Engineer: The target is 2-iminobutanoate/2-iminopropanoate deaminase. What does its site look like?

Analyst: It is a set of beta strands with a helix and a loop alongside. Every effect described here rests on an interface score from a structure prediction model, so structures and outcomes alike are computed, not measured.

Engineer: The target sequence is: MIKRYKSGSRMSQAVSYNGFVFIAGQVADNRQGSLESQTREVLAKIEALLAEAGSDKSHLLAVDVFLPAIGDFDAMNRVYDAWIDPSNPPARACVEARLADPDLRVEMTAVAALR

The starting design, a minibinder of 66 residues, is: GRERFAPYRATIEADNSPPVTMRMYAARDDVNGDEARILRIMRRAALRYAAREGLRPRRVTIERLR

Predicted starting complex, target first:
């Protein structure tokens, strides 16, 4: 059965099916924040959606990170590394990509297994 | 050693605009040499950009630069 979370007319923020959870791209709401502050917001949003769907960060399978400036990689990692479960790191890729708003500094998508 | 970031070029061919090109980079440390994964996520990023810009993409090409 497909379950959808935080659905609007065009998309859901999370979808679960067949033991997997797919998290739509998360960005910060406070777009005046530093790269680090925006990364904390993104990770908090991902964690909240995982919990709502019956998962958690220890069940992450994959994370994709999008940075408009690849030079932010180390600053993003400082926040990410403090947050991730070190016993259960997901597959990850980080690329430079334009985002919809010039004030956005980071976006992440995630896939997880249900608990 | 190798550079930390690999450069790529994305080209979006769309029915409603001239081709759009952009430079993209991937962190080498994240991908364990799995270029196929890099190409997939870069293509997804280019398609998301196209959707936000109102393009109707016909083809997206991702090409590794040196």
């Amino acid at each position: 059965m497909i379950k959808r979370y935080k659905s609007g007319s065009r998309m859901s923020q999370a979808v679960s099916y067949n033991g997997f959870v797919f998290i739509a791209g998360q960005v910060a709401d406070n777009r005046q924040g530093s790269l680090e502050s925006q990364t904390r917001e993104v990770l908090a949003k991902i964690e909240a959606l995982l919990a709502e769907a019956g998962s958690d960060k220890s069940h992450l399978l994959a994370v994709d990170v999008f940075l408009p400036a690849i030079g932010d990689f180390d600053a993003m990692n400082r926040v990410y590394d403090a947050w991730i479960d070190p016993s259960n790191p997901p597959a990850r890729a980080c690329v430079e990509a334009r985002l919809a708003d010039p004030d956005l500094r980071v976006e992440m998508t995630a896939v997880a297994a249900l608990r | 050693g190798r550079e930390r970031f690999a450069p790529y070029r994305a080209t979006i061919e769309a029915d409603n605009s001239p081709p759009v090109t952009m430079r993209m980079y991937a962190a080498r440390d994240d991908v364990n040499g799995d270029e196929a994964r890099i190409l997939r996520i870069m293509r997804r990023a280019a398609l998301r950009y196209a959707a936000r810009e109102g393009l109707r993409p016909r083809r997206v090409t991702i090409e590794r630069l040196r």

Each mutant is compared with the parent, meaning the best design so far. What does M to W at position 42, in the binder's second helix, do?

Analyst: The mutant is inferior by the score. M42 rests against target V95, whereas with tryptophan the binder cannot be placed reliably. The large ring probably does not fit there.

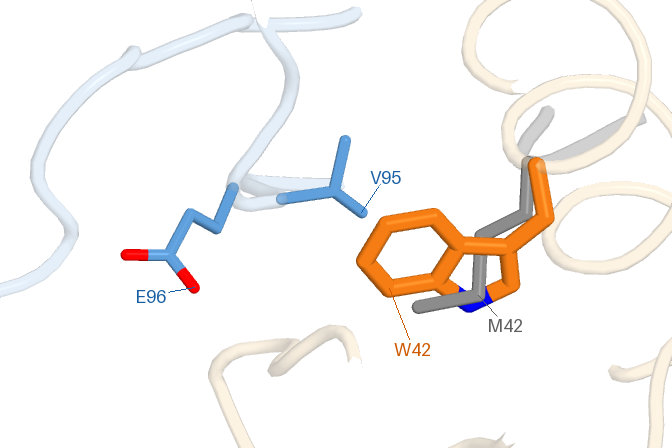
M to W at position 42 near target V95 and E96, with the old side chain gray, the new one orange and target residues blue. Throughout, dashed lines are the polar contacts of just the one model drawn; the text follows the consensus of the predictions, so the two can differ.

Engineer: What about R to Y at position 52, farther along that helix?

Analyst: The score is essentially unchanged, so the parent stays. R52 touches target A100. Tyrosine touches target L99 too and hydrogen bonds to the A100 backbone, but binder D30 loses contact with target F73.

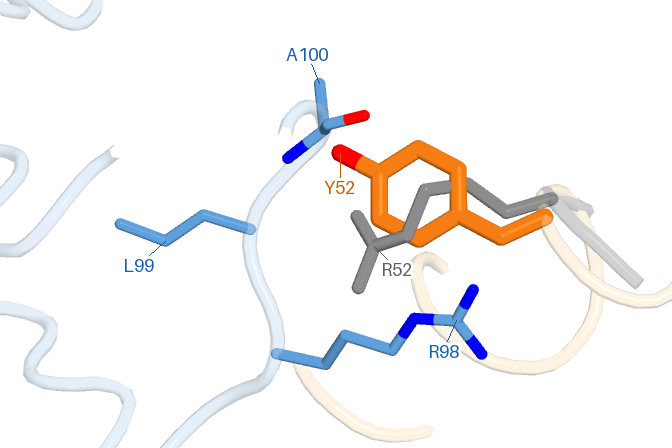
R to Y at position 52 near target R98, L99 and A100, with the old binder laid onto the new pose.

Engineer: And Y to F at position 49, in the same helix?

Analyst: It is level with the parent. Both rings lie against target R98, suggesting that the tyrosine hydroxyl adds little.

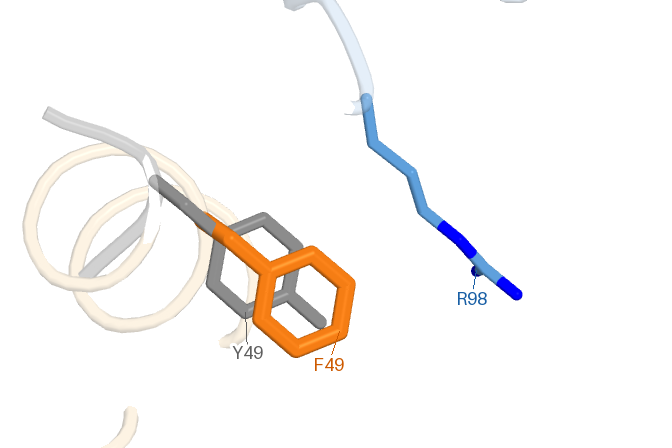
Y to F at position 49 beside target R98.

Engineer: How does R to K at position 37, also in the second helix, fare?

Analyst: It scores about the same. R37 forms a salt bridge with target D64 and leans on A91 and R92. Lysine keeps the charge but only grazes those residues and A93, so that bridge seems dispensable.

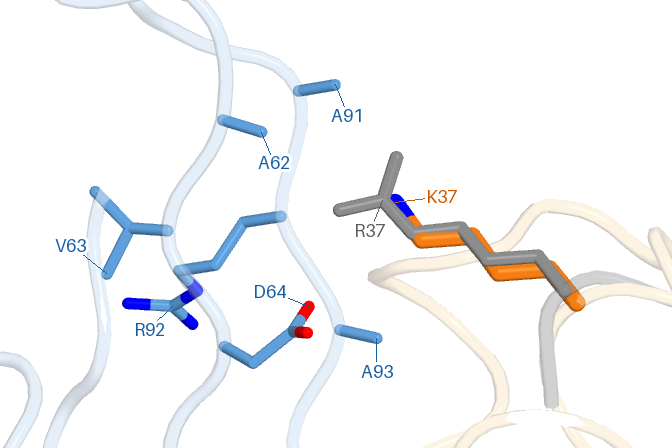
R to K at position 37 near target D64, A91, R92 and A93.

Engineer: In the first helix, what comes of D to L at position 30?

Analyst: By the score, it is inferior. D30 touches target F73, R92 and A93, pairs with the charge of R92 and hydrogen bonds to the C94 backbone. A leucine side chain can make neither polar interaction, which may be why the mutant has no dependable placement.

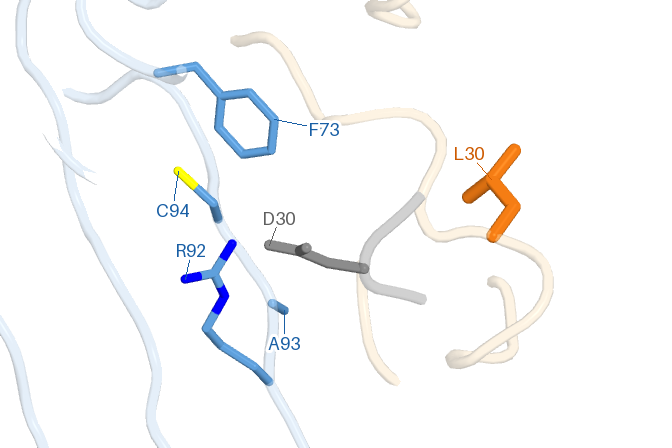
D to L at position 30 near target F73, R92, A93 and C94, with the mutant laid onto the earlier design's pose.

Engineer: What about F to Y at position 5, in the first strand?

Analyst: The two are comparable by the score. Either ring covers I70 and F73, a hydrophobic patch on the target's helix, and the hydroxyl finds no new partner.

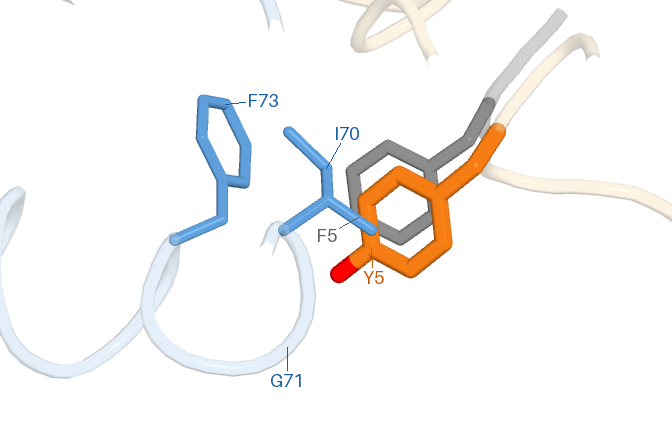
F to Y at position 5 near target I70, G71 and F73.

Engineer: Back in the second helix, what does M to L at position 42 give?

Analyst: No real change in the score. Leucine keeps the contact with target V95, though binder D30 slips off target F73. This spot seems to accept a medium hydrophobic side chain more readily than bulky tryptophan.

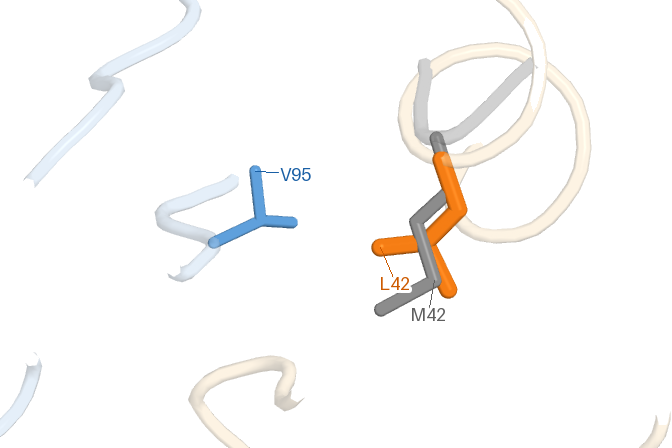
M to L at position 42 beside target V95.

Engineer: And R to P at position 4, in the loop before the first strand?

Analyst: That substitution is inferior by the score. R4 forms a salt bridge with target D74, and with proline the modelled complex becomes uncertain. Either the lost charge or the constrained backbone could be responsible.

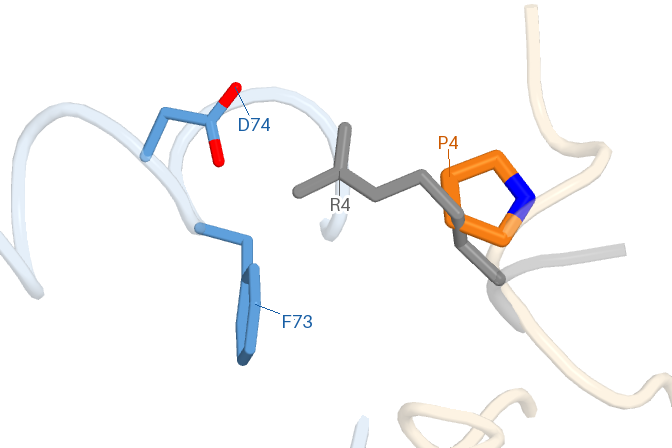
R to P at position 4 near target F73 and D74.

Engineer: How about D to M at position 30, in the first helix?

Analyst: It is inferior by the score as well. Aspartate's contacts around target R92 and C94 give way to an uncertain placement. Flexible methionine shares leucine's fate, suggesting that this parent relies on the carboxylate.

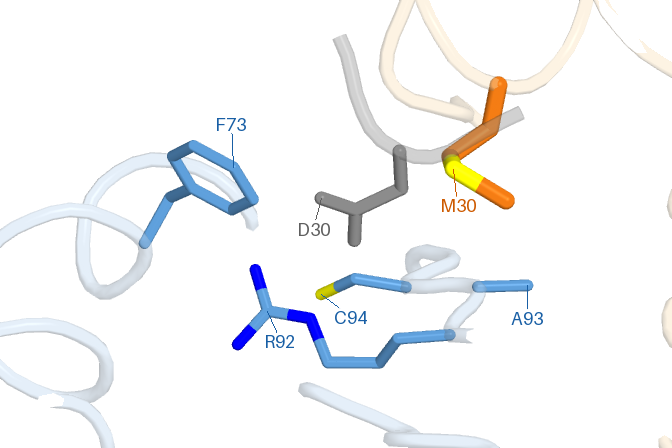
D to M at position 30 near target F73, R92, A93 and C94.

Engineer: What happens with R to S at position 44, in the second helix?

Analyst: The score holds steady. The salt bridge to target D64 disappears and the short serine finds no lasting contact, so this pairing apparently contributes little here.

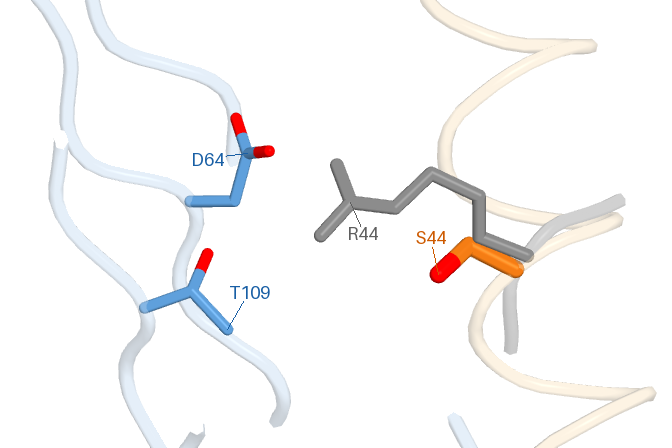
R to S at position 44 near target D64 and T109.

Engineer: And M to Q at position 22, in the second strand?

Analyst: It is on a par with the parent. Methionine has no stable contact, and the more polar glutamine merely brushes target R98. Binder D30 loses its contact with target F73 at no evident cost.

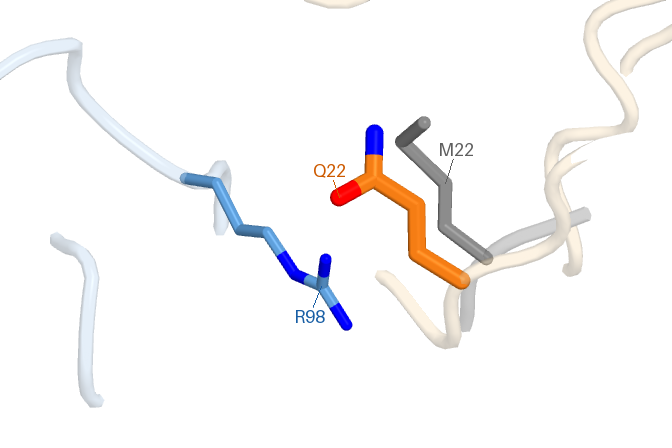
M to Q at position 22 near target R98.

Engineer: Next to it, what does T to E at position 21 do?

Analyst: It leaves the score about where it was. Neither residue engages the target, so the new charge has no partner there. Binder D30 again parts from target F73.

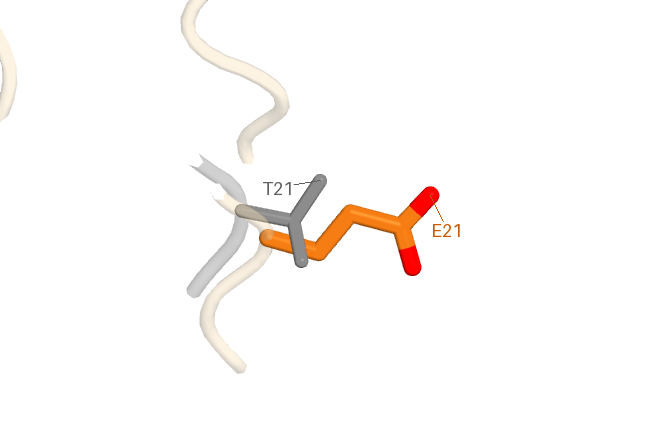
T to E at position 21, with no target residue close enough to draw.

Engineer: What about R to K at position 48, in the second helix?

Analyst: The mutant is roughly equivalent by the score. Lysine preserves the salt bridge with target E107, so either positive side chain appears to serve.

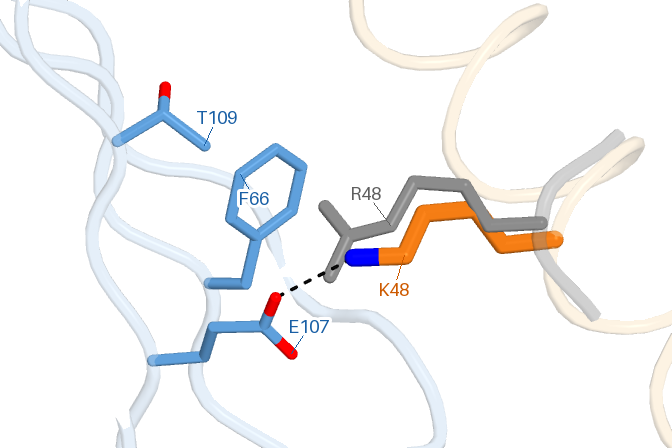
R to K at position 48 near target F66, E107 and T109.

Engineer: And R to P at position 52, in that helix?

Analyst: The score is about even. Proline gives up the contact with target A100, and binder D30 and A45 lose target F73 and F66, respectively. A new salt bridge from binder E53 to target R98 may compensate. The starting design is still the parent.

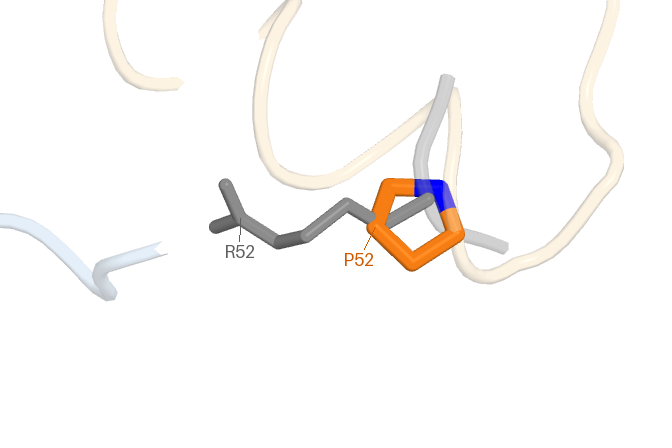
R to P at position 52, with the old binder laid onto the new pose and no target residue close enough to draw.

Engineer: How does Y to R at position 25, in the second strand, fare?

Analyst: It is superior by the score and becomes the parent. Y25 lies against target I70 and E96 and shares a backbone-to-backbone hydrogen bond with E96. Arginine keeps all that, adding a salt bridge and another backbone hydrogen bond with E96. Its long chain probably stands in for the ring while its charge complements the glutamate.

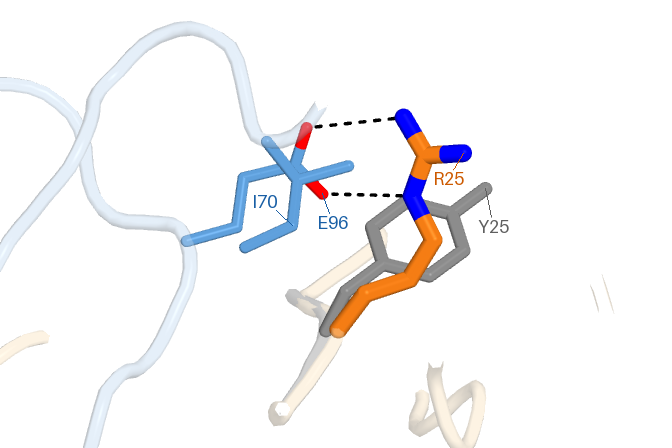
Y to R at position 25 beside target I70 and E96.

Engineer: With R25 in place, what comes of R to F at position 37, in the second helix?

Analyst: The mutant is far inferior by the score. Phenylalanine keeps the contacts with target A91, R92 and A93 but loses the salt bridge to D64. Lysine was tolerated without that bridge in the earlier parent, so the likelier cause is losing the positive charge altogether or introducing a rigid ring.

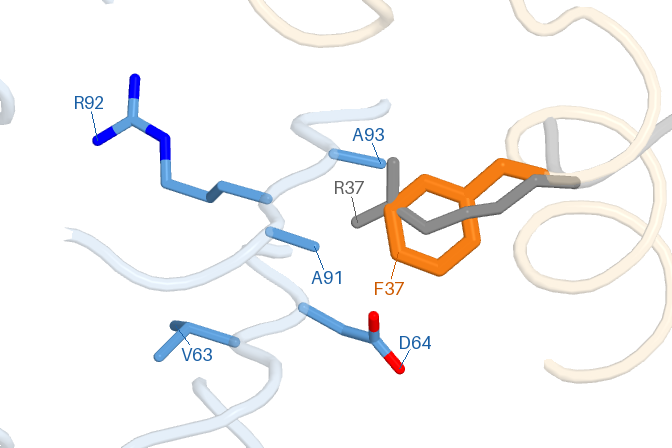
R to F at position 37 near target D64, A91, R92 and A93.

Engineer: What about I to V at position 41, one helical turn along?

Analyst: The score hardly moves, and isoleucine stays. Valine is one carbon smaller but touches the same target residues, D64, F66 and V95.

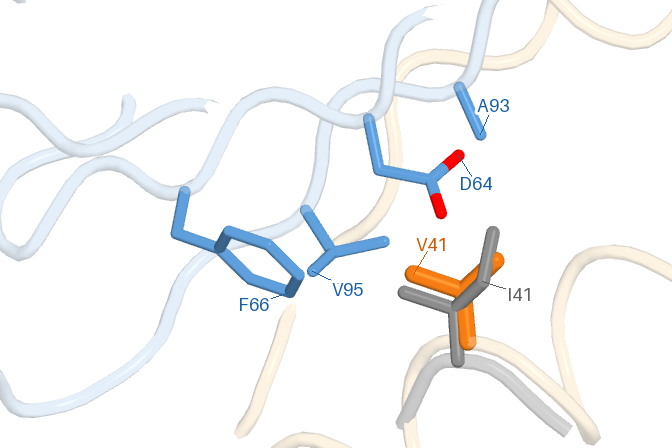
I to V at position 41 near target D64, F66, A93 and V95.

Engineer: And I to A at position 41?

Analyst: This one is far superior by the score and is the new parent. Of target D64, F66 and V95, alanine touches only V95, while binder I38 now settles against target A93 and V95. Binder A27 loses its backbone hydrogen bond with target C94, and binder D30 loses its packing and salt bridge with target R92. Removing more bulk than valine does may let the helix seat better, and may relieve hydrophobic crowding of the charged D64.

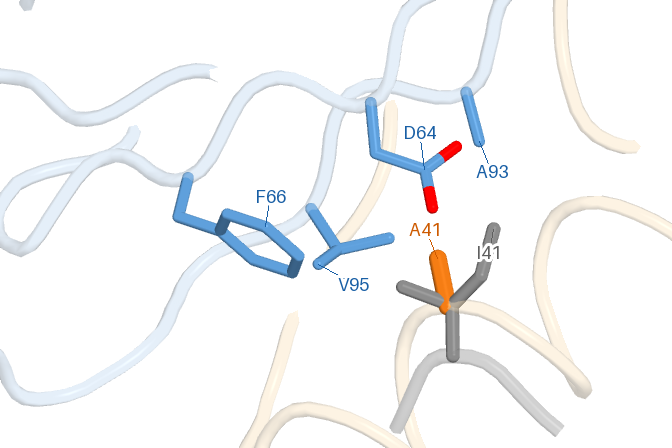
I to A at position 41 near target D64, F66, A93 and V95.

Engineer: On this parent, what does R to Y at position 52 do?

Analyst: Here it is far inferior by the score, although it was neutral in the starting design. R52 now hydrogen bonds to the backbone of target R98 and touches L99 and A100. Tyrosine touches all three but bonds to the A100 backbone instead. Binder A27 and D30 regain the interactions they had just lost, while binder R25 stops packing against target E96 and binder I38 leaves target V95. Tyrosine may be drawing the binder back toward its earlier seating.

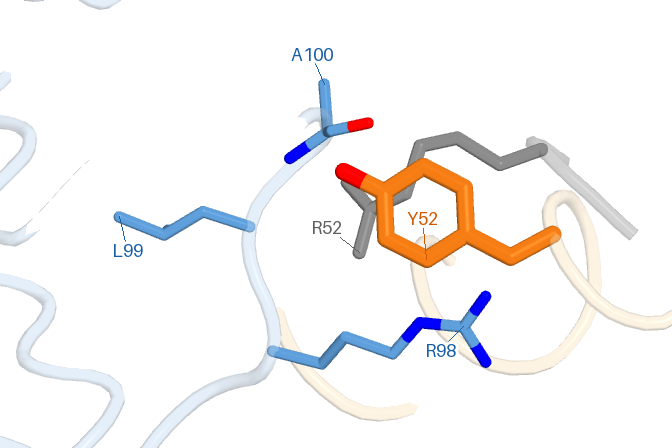
R to Y at position 52 near target R98, L99 and A100.

Engineer: Which design is best overall?

Analyst: The one carrying Y to R at position 25 and I to A at position 41. It is far superior to the start by the score, and its interface is predicted with confidence.

Its sequence is: GRERFAPYRATIEADNSPPVTMRMRAARDDVNGDEARILRAMRRAALRYAAREGLRPRRVTIERLR

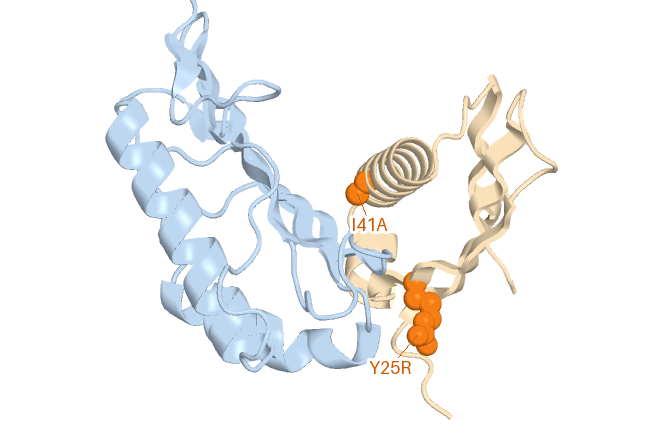
The whole final complex, with the target pale blue, the binder pale orange and the side chains that differ from the start as orange spheres.

Engineer: So what does this target want from a binder?

Analyst: The predictions favor a close hydrophobic fit around target A93 and V95, with a small alanine at binder position 41, I38 nearby and a medium side chain at 42. On the target's helix, an aromatic ring at binder position 5 covers I70 and F73, with binder A27 also meeting F73. Binder A45 and Y49 extend the surface to target F66 and R98.

Around that center, they favor positive side chains. Binder R25 pairs with target E96 through both backbone and charge, R4 with target D74, and arginine or lysine at 48 with target E107. Binder R44 pairs with target D64, though it was dispensable in the starting design. Position 37 seems to suit a flexible, positive residue, even though it has no salt bridge in the best design, and R52 holds the target loop from R98 to A100.

They disfavor tryptophan at 42, proline at 4, phenylalanine at 37 and, in the starting design, leucine or methionine at 30. They also disfavor tyrosine at 52 once R25 and A41 are present, so a substitution tolerated in one parent needs checking again when the interface shifts.